Improving a small binder against a DUF1579 domain-containing protein, trial by trial

The target is a DUF1579 domain-containing protein from Planctomycetia, possibly one domain of a longer chain: MTRFMAPAVLAVAVCGTVAAQPPALPGPELNVLKAMVGTWDTTMKMEGTESKGTCVYKMDVGGLWLASNFEGDLGGMKFSGRGYDSYDPSKKKYVGLWIDSMMPSVMVMEGSYDAAKKTMTMVGSAPGPDGKLEKMQAVSVMPDADTIDFKMYMGDAKQPAFTILYKRKK

The starting binder is a minibinder of 65 residues, built mainly from helices: MKYYEILFALIKANKKVNEALKNDEDISDEVLDEILEFAYKYEGLFSYVAEYLISLVEKYRRSRR

A model of the two together, with the target as the first chain:
Amino acid sequence: MTRFMAPAVLAVAVCGTVAAQPPALPGPELNVLKAMVGTWDTTMKMEGTESKGTCVYKMDVGGLWLASNFEGDLGGMKFSGRGYDSYDPSKKKYVGLWIDSMMPSVMVMEGSYDAAKKTMTMVGSAPGPDGKLEKMQAVSVMPDADTIDFKMYMGDAKQPAFTILYKRKK
Amino acid sequence: MKYYEILFALIKANKKVNEALKNDEDISDEVLDEILEFAYKYEGLFSYVAEYLISLVEKYRRSRR
Repeated sequence: MTRFMAPAVLAVAVCGTVAAQPPALPGPELNVLKAMVGTWDTTMKMEGTESKGTCVYKMDVGGLWLASNFEGDLGGMKFSGRGYDSYDPSKKKYVGLWIDSMMPSVMVMEGSYDAAKKTMTMVGSAPGPDGKLEKMQAVSVMPDADTIDFKMYMGDAKQPAFTILYKRKK
Repeated sequence: MKYYEILFALIKANKKVNEALKNDEDISDEVLDEILEFAYKYEGLFSYVAEYLISLVEKYRRSRR
């Protein structure tokens, strides 16, 4: 039963509200996401191995969401991943989802951006094999316009489970 | 055993067999049986990765006969 009740894909239902005012939309908070737009060469490092790939970022879905299209190789298997990220003003948090070709589960994350450190930190959780939730933390450092240094941490580990270096393709 | 450790172990096993197949390297039957036992154990959790690994071991064994 470890795969039971993954987050449902909801058809959007338009519901009337008592308040007539539309929801607030993000403004400058999207700028860090928009800066990621483009085509990137990726190098993933995991347990002493390297894997090459490509990630294309573009603004999508009404210009509110940064869509990612990740293609690569993991251990000889073709890997595909898709993500969507935005900023939710009602939560004052960045929000994201990720799906990939390794399993039919949806990873949902929330986080913040530290402009002084040029660092995006996203946190989520997923059930482990024993059914207990395991914390996940993704830390992306963007030291310049052409570099993303991504690290994924699991649980309370001090070392990342894997890293991905993104270099902008000209 | 944590979620990502199982997945990474399956990916690492896939890499080992793929490289052995590509480089015409030997893997003992004992090691291949251990890989298969692990893959079947976690097939319910990571079905795509585990099934790929099972098929890859079968391909490797055929190439070595």

The structures here are models, and each outcome is a predicted change in binding, not one measured at the bench. Whether any of these designs truly binds is unknown.

The target site is a largely nonpolar patch on strands and loops. It is rich in methionine (Met44, Met46, Met77, Met102, Met103, Met152, Met154), with Leu74, Ala161 and Phe162 among them. Gly75 and Gly76 lie in one loop, Pro127, Gly128 and Pro129 form another stretch, and the acids Glu47, Glu50 and Glu134 add negative charge. In the starting model, the binder's first helix covered much of this patch, with Phe8 on target Met46, Ala161 and Phe162, and Ile11 on Met46 and Leu74. Its third helix placed Val49 and Tyr52 by Met77. Each trial below made one or more changes to the current lead, which was replaced only when a trial came out ahead.

Trial 1 changed isoleucine 6 to alanine, lysine 12 to arginine, lysine 15 to glutamine and valine 49 to aspartate. The combination was predicted to bind more weakly, and the lead stayed as it was. In the lead, Ile6 touched target Pro129, Lys12 formed a salt bridge with Glu47, Lys15 lay against Thr49 and Gly75, and Val49 sat on Met77 and Met102. The model gave no dependable placement for the new side chains. One likely problem is Asp49, which would bring a negative charge to two nonpolar methionines.

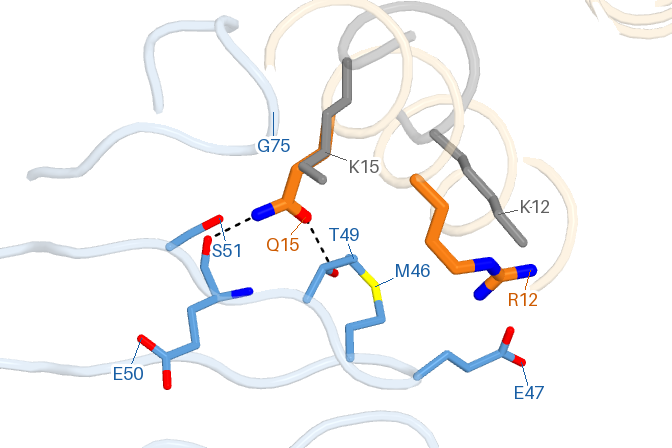
Binder changes lysine 15 to glutamine and lysine 12 to arginine, with old side chains gray, new ones orange and target residues blue, including Glu47, Thr49 and Gly75. Each close-up shows one of several predicted models, with close polar atoms joined by dashes; the text follows the consensus of the predictions, so the two can differ.

Trial 2 changed lysine 15 to alanine and leucine 45 to tyrosine. The pair was predicted to be tolerated, with no real change, and was not carried forward. Leu45, on the second helix, had touched only target Pro129. Tyr45 also reached Met103 and Gly128, and its side chain hydrogen-bonded to the backbone of Pro127. Ala15 kept the backbone-to-backbone hydrogen bond with Gly75 but lost Lys15's contact with Thr49. Gains at one position may have offset losses at the other, though the trial cannot separate them.

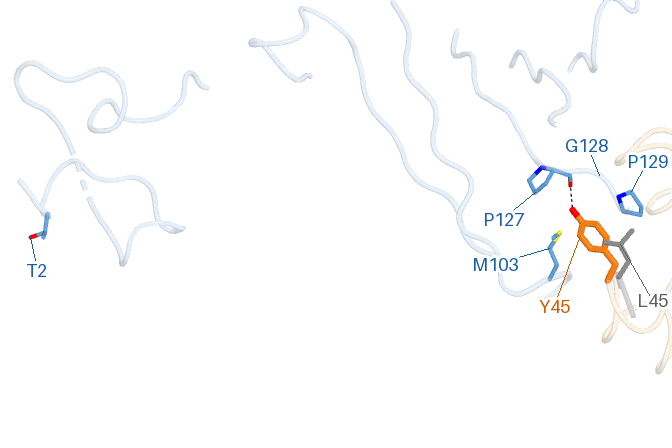
Binder change leucine 45 to tyrosine beside target residues Met103, Pro127, Gly128 and Pro129.

Trial 3 changed methionine 1 to leucine and isoleucine 11 to glutamate. It came out behind in the prediction, so the lead was kept. Met1 had made only slight contact with target Pro129, while Ile11, in the first helix, had rested on Met46 and Leu74. Neither replacement was placed reliably. A charged Glu11 is probably a poor match for those nonpolar neighbors.

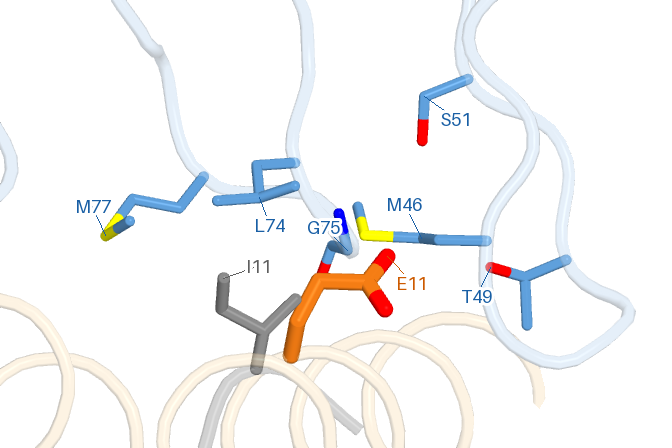
Binder change isoleucine 11 to glutamate near target residues Met46, Leu74 and Met77.

Trial 4 changed lysine 2 to alanine, phenylalanine 8 to leucine, isoleucine 11 to methionine and tyrosine 52 to arginine. Together they were computed to be unfavorable, and none was kept. Lys2 had lain against target Glu134, Phe8 against Met46, Ala161 and Phe162, and Tyr52 against Met77, with a side-chain hydrogen bond to the backbone of Gly76. The new contacts could not be modelled with confidence. Leu8 lacks the aromatic ring of Phe8, which may have cost cover over the patch, but four changes at once leave the cause open.

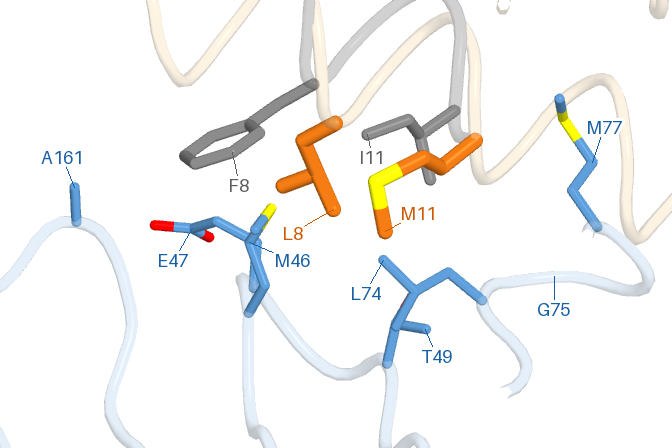
Binder changes phenylalanine 8 to leucine and isoleucine 11 to methionine, with target residues Met46, Leu74 and Ala161 among those drawn.

Trial 5 changed lysine 2 to arginine, leucine 45 to valine, serine 47 to methionine and valine 49 to asparagine. The result was expected to be a weaker binder, and the lead did not change. Lys2 had touched target Glu134, Leu45 had touched Pro129, and Ser47 had no steady contact to lose. Val49 had rested on Met77 and Met102, where a polar Asn49 is plausibly less at home. The model was too uncertain to show what the new residues did.

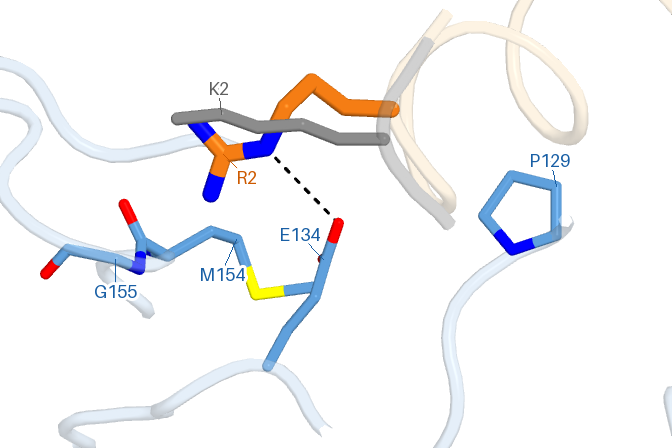
Binder change lysine 2 to arginine near target residues Glu134 and Met154.

Trial 6 changed methionine 1 to asparagine, lysine 2 to arginine, isoleucine 11 to phenylalanine and lysine 12 to glutamate. This set was predicted to be damaging and was dropped. Again, no trustworthy new contacts emerged. The clearest chemical concern is at position 12, where Lys12 had paired with target Glu47. Glu12 would put two negative charges near each other, which likely disfavors the contact.

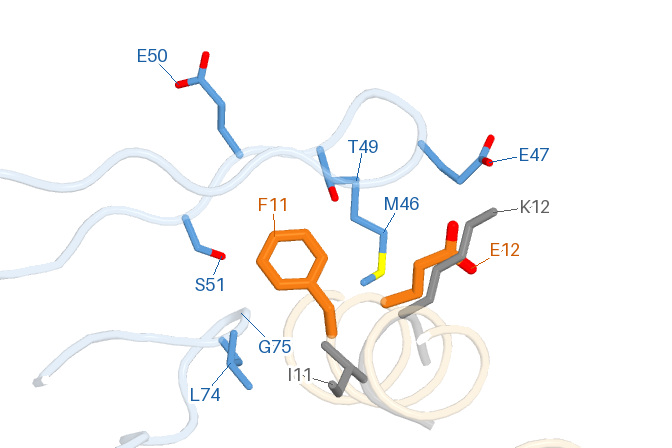
Binder changes isoleucine 11 to phenylalanine and lysine 12 to glutamate, near target residues Met46, Glu47 and Leu74.

Trial 7 changed lysine 2 to asparagine and tyrosine 3 to arginine. The pair was predicted to be advantageous, and both changes entered the current lead. Residue 3 sits at the start of the first helix. Tyr3 had touched target Met103, Gly128 and Pro129; Arg3 touched Met103, Ala126 and Met154, and its side chain hydrogen-bonded to the backbone of Pro127. The binder's own backbone at position 3 kept its hydrogen bond to Glu134. Asn2 moved from Glu134 to Met154, and Tyr4 gained Met152 and Phe162. Some contacts were lost, including those of Lys15 with Thr49 and Gly75. The positive charge of Arg3 probably suits the surroundings of Glu134.

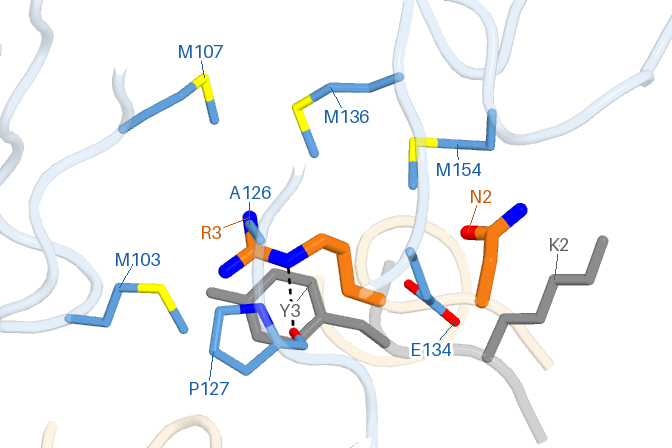
Binder changes tyrosine 3 to arginine and lysine 2 to asparagine, near target residues Met103, Pro127, Glu134 and Met154.

Trial 8 changed arginine 3 to alanine, phenylalanine 8 to leucine, leucine 45 to threonine and tyrosine 52 to phenylalanine. It was predicted to bind much more weakly, and the lead was retained. Arg3 had just brought its contacts with target Met103, Ala126 and Met154 and its side-chain hydrogen bond to Pro127. Ala3 is too short and uncharged to replace them, a probable part of the loss. The other three changes may have contributed, and the model could not place any of the four with confidence.

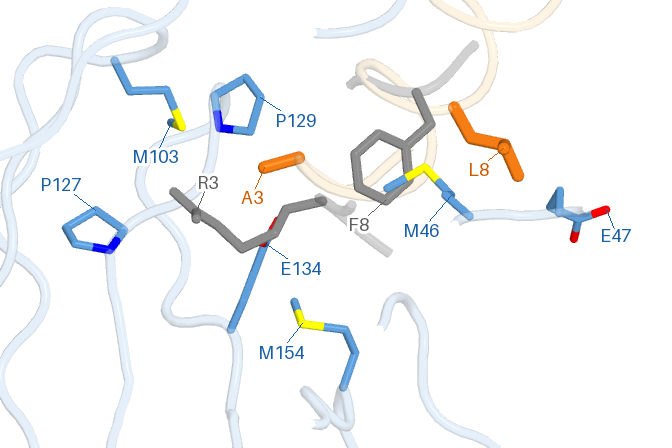
Binder changes arginine 3 to alanine and phenylalanine 8 to leucine, near target residues Met46, Met103, Pro127 and Glu134.

Trial 9 changed leucine 45 to phenylalanine and phenylalanine 46 to leucine, in effect swapping two neighbors. The swap came out ahead in the prediction, and both changes joined the lead. Phe45 touched target Gly128 and Pro129, just as Leu45 had, and Leu46 stayed on Met103 as Phe46 had. Arg3 even lost its contact with Ala126. The contacts therefore do not explain the gain; the larger aromatic side chain at position 45 may cover the proline better.

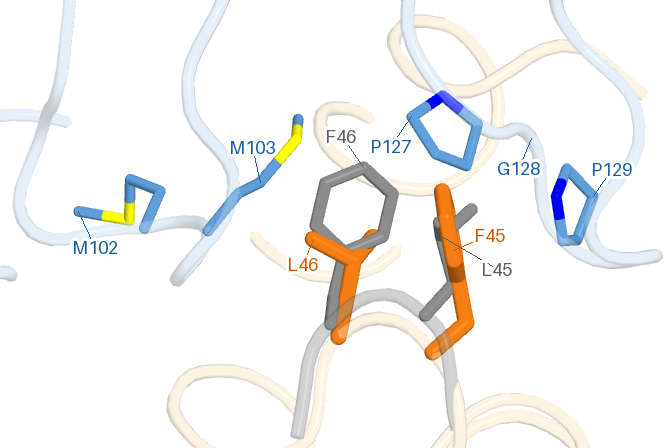
Binder changes leucine 45 to phenylalanine and phenylalanine 46 to leucine, near target residues Met103, Gly128 and Pro129.

Trial 10 changed isoleucine 6 to valine and valine 49 to isoleucine. It was predicted to be tolerated, with binding about the same, so neither change was adopted. Val6 still touched target Pro129 and Ile49 still touched Met77. Lys12 gained a side-chain hydrogen bond to the backbone of Glu47. Both swaps exchanged one nonpolar side chain for another of similar size, which fits the small effect.

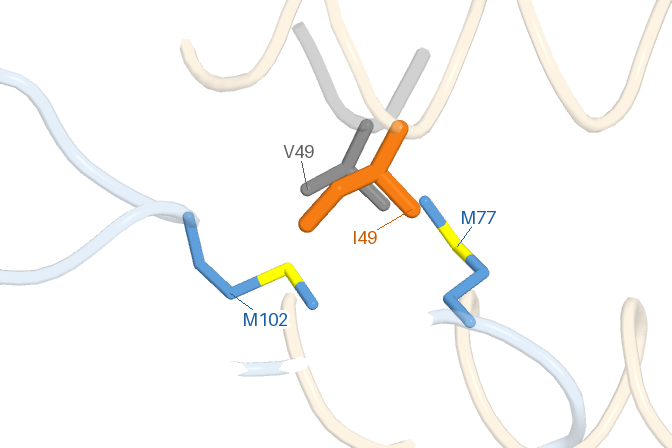
Binder change valine 49 to isoleucine beside target residues Met77 and Met102.

Trial 11 changed isoleucine 6 to valine, isoleucine 11 to alanine, valine 31 to glutamate and tyrosine 48 to arginine. The set was expected to be a stronger binder, and all four changes were carried forward. Val6 kept target Pro129 and Ala11 kept Leu74. Residue 31, on the second helix, had no steady contact before or after. Arg48 had only a faint touch on Met77, where Tyr48 had rested more firmly. Meanwhile Leu7 and Phe8 both gained contact with Leu74, and Arg3 regained Ala126. The smaller Ala11 may have left room for its neighbors at Leu74, but the gain belongs to the group.

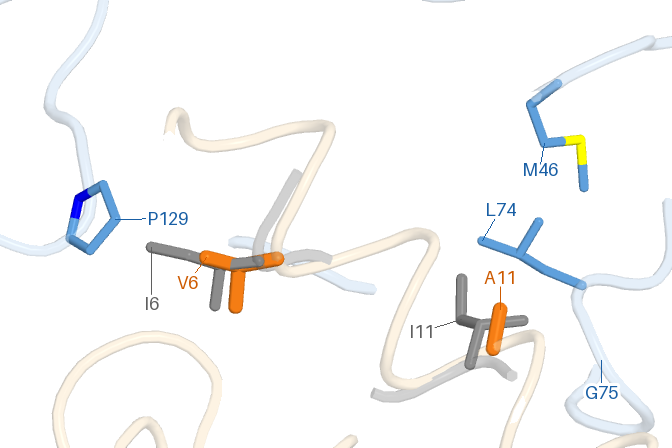
Binder changes isoleucine 11 to alanine and isoleucine 6 to valine, near target residues Met46, Leu74 and Pro129.

Trial 12 changed arginine 3 to glutamine, phenylalanine 8 to leucine, lysine 15 to leucine and tyrosine 42 to leucine. The prediction was a large loss, and the lead stood. The whole modelled pose shifted. Gln3 kept target Met103 and formed a hydrogen bond with Ser105, but lost Arg3's contacts with Ala126 and Met154 and its hydrogen bonds to Pro127 and Glu134. Leu8 lost Met44 and Leu74, and Leu42 no longer held Pro129. Leu15 gained Thr49, evidently not enough to compensate. Glutamine's lack of positive charge may be one factor among several.

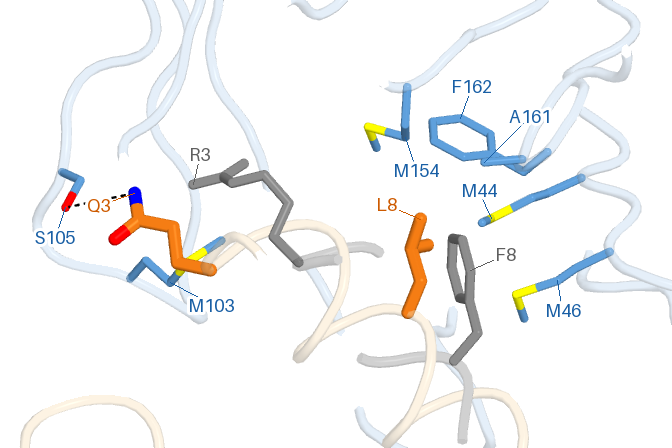
Binder changes arginine 3 to glutamine and phenylalanine 8 to leucine, near target residues Met44, Met103, Ser105 and Phe162.

Trial 13 changed asparagine 18 to aspartate and tyrosine 52 to alanine. The pair was computed to be neutral, and the lead was left alone. Asn18 had used its side chain to hydrogen-bond to the backbone of target Gly75, and Asp18 made no steady contact. Ala52 only grazed Met77, where Tyr52 had rested. Asn14 gained a contact with Met77, which may have made up part of the difference, but the contacts do not fully explain why so little changed.

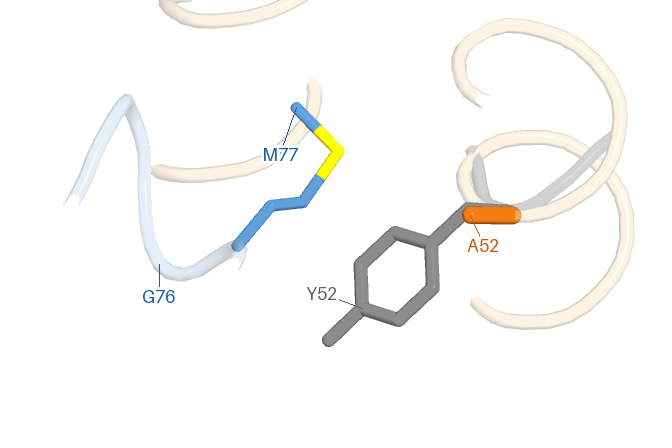
Binder change tyrosine 52 to alanine beside target residues Gly76 and Met77.

Trial 14 changed phenylalanine 45 to methionine and valine 49 to tyrosine. It was predicted to bind more weakly, so the lead was kept. Tyr49 looked busy: it held target Met77 and Met102, added Ser101, and made side-chain hydrogen bonds to Ser101 and to the backbone of Lys78. Elsewhere, Met45 lost Gly128, Arg3 lost Met154, Val6 lost Pro129 and Phe8 lost Leu74. The new contacts probably did not repay those losses, a reminder that more hydrogen bonds need not mean a better prediction.

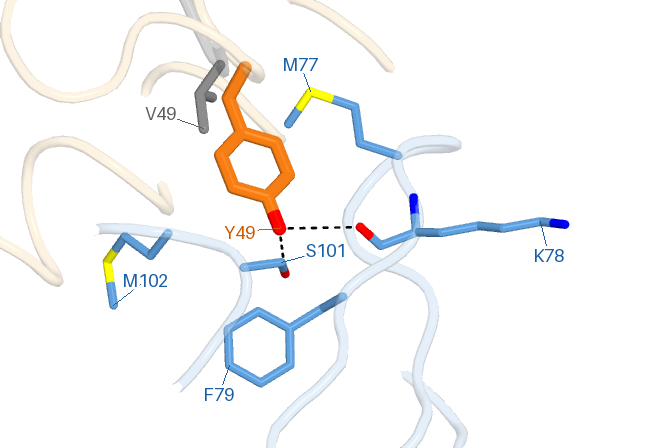
Binder change valine 49 to tyrosine near target residues Met77, Lys78, Ser101 and Met102.

Trial 15 changed asparagine 14 to alanine and valine 49 to isoleucine. Together they were computed to be favorable, and both were carried into the lead. Ala14 still touched target Gly75, and Ile49 still touched Met77 and Met102. Nearby, Arg48 firmed up its contact with Met77, and Tyr52 regained its side-chain hydrogen bond to the backbone of Gly76. Val6 lost Pro129 and Lys15 lost Gly75. The two new side chains make this part of the binder more nonpolar, which may suit the methionines.

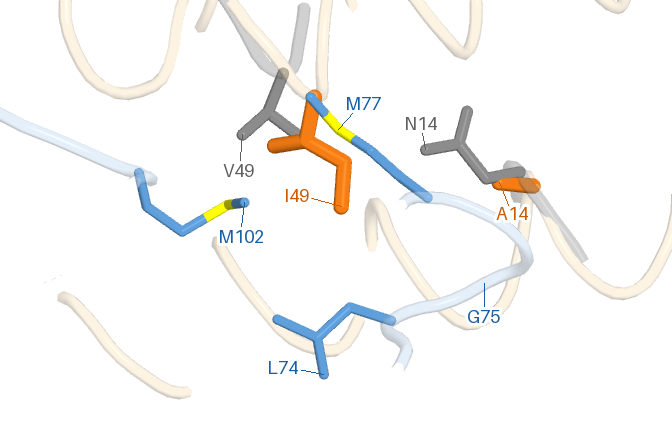
Binder changes valine 49 to isoleucine and asparagine 14 to alanine, near target residues Leu74, Gly75, Met77 and Met102.

Trial 16 changed arginine 3 to tyrosine and phenylalanine 45 to tyrosine. It came out behind in the prediction, and neither change was kept. Tyr45 held on to target Met103, Gly128 and Pro129 and added a side-chain hydrogen bond to the backbone of Pro127. Tyr3 kept Met103 and the backbone hydrogen bond to Glu134, but lost Ala126, Met154 and Arg3's own side-chain hydrogen bond to Pro127. Losing the positive charge at position 3 may have outweighed the gain at position 45.

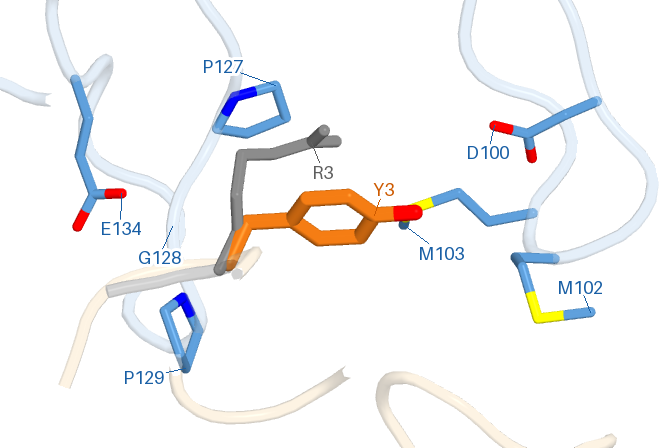
Binder change arginine 3 to tyrosine near target residues Met103, Pro127, Gly128 and Glu134.

Trial 17 changed arginine 3 to aspartate and alanine 14 to glycine. The pair was predicted to be badly damaging, and the lead was unchanged. Asp3 touched target Met103 and Gly128 but lost both hydrogen bonds made at position 3, along with Ala126 and Met154. Gly14 scarcely met Gly75. Contacts also thinned at Tyr42, Phe45 and Ile49, although Lys15 gained a side-chain hydrogen bond to the backbone of Glu50. A negative charge near Glu134 is likely to be repelled.

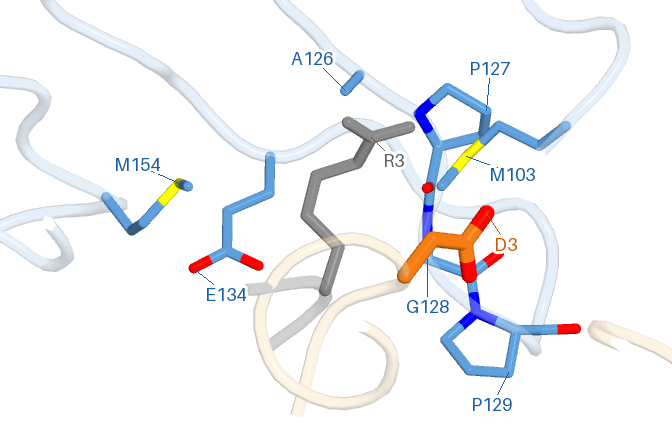
Binder change arginine 3 to aspartate near target residues Met103, Pro127, Glu134 and Met154.

Trial 18 changed leucine 7 to phenylalanine, alanine 14 to leucine, arginine 48 to lysine and tyrosine 52 to phenylalanine. The set was expected to be a weaker binder, and the lead stayed in place. Phe7 kept target Leu74 and Met102 and added Phe79, while Leu14 added Met77. Against that, Lys48 lost Arg48's side-chain hydrogen bond to the backbone of Ser101, and Phe52 lost Tyr52's to the backbone of Gly76. Phenylalanine has no hydroxyl group, so it cannot make that bond. Phe8 and Ala11 also lost Leu74.

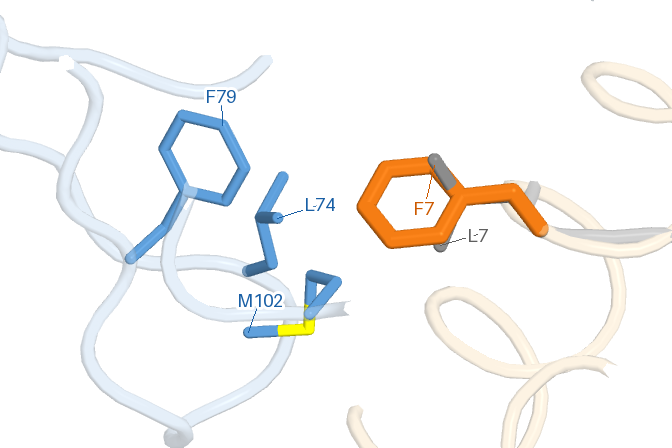
Binder change leucine 7 to phenylalanine near target residues Leu74, Phe79 and Met102.

The best design overall was the lead from trial 15, predicted to bind far more tightly than the start: MNRYEVLFALAKAAKKVNEALKNDEDISDEELDEILEFAYKYEGFLSRIAEYLISLVEKYRRSRR

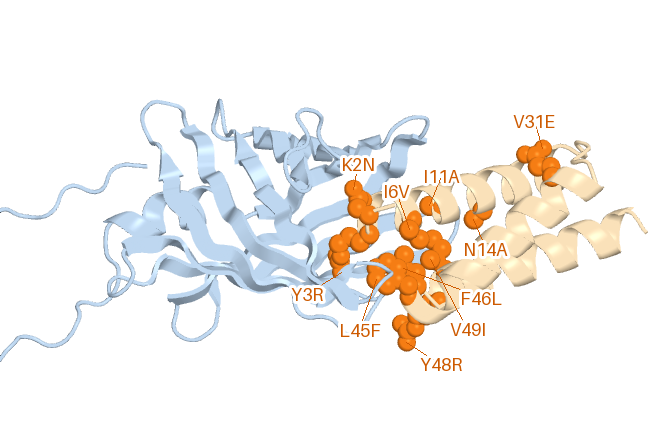
The whole final complex, with the target pale blue, the binder pale orange and the side chains that differ from the start shown as orange spheres.

What does this target want from a binder? Nearly every trial combined changes, so these lessons are what the predictions favor, not proven rules. The steadiest concerns position 3. Arginine there, reaching target Met103, Ala126, Met154 and the backbone of Pro127, was favored, and every trial that replaced it with alanine, glutamine, tyrosine or aspartate fell behind. Position 45 favors a phenylalanine over Gly128 and Pro129; tyrosine was tolerated in place of the original leucine, but not in the later lead, where another change came with it. Position 49 wants a modest nonpolar side chain, valine or isoleucine, against Met77 and Met102; trials with aspartate, asparagine or tyrosine there did worse.

Along the first helix, phenylalanine at position 8 is worth keeping, since each trial that cut it to leucine lost ground, always in company. Alanine served well at position 11 near Leu74, and at position 14 beside Gly75. Tyrosine 52 can bond to the backbone of Gly76, yet its change to alanine was tolerated once, so its value is less certain. Above all, avoid placing negative charge near Glu47 or Glu134, or charged and polar groups against the methionines, and do not judge a change by its new contacts alone.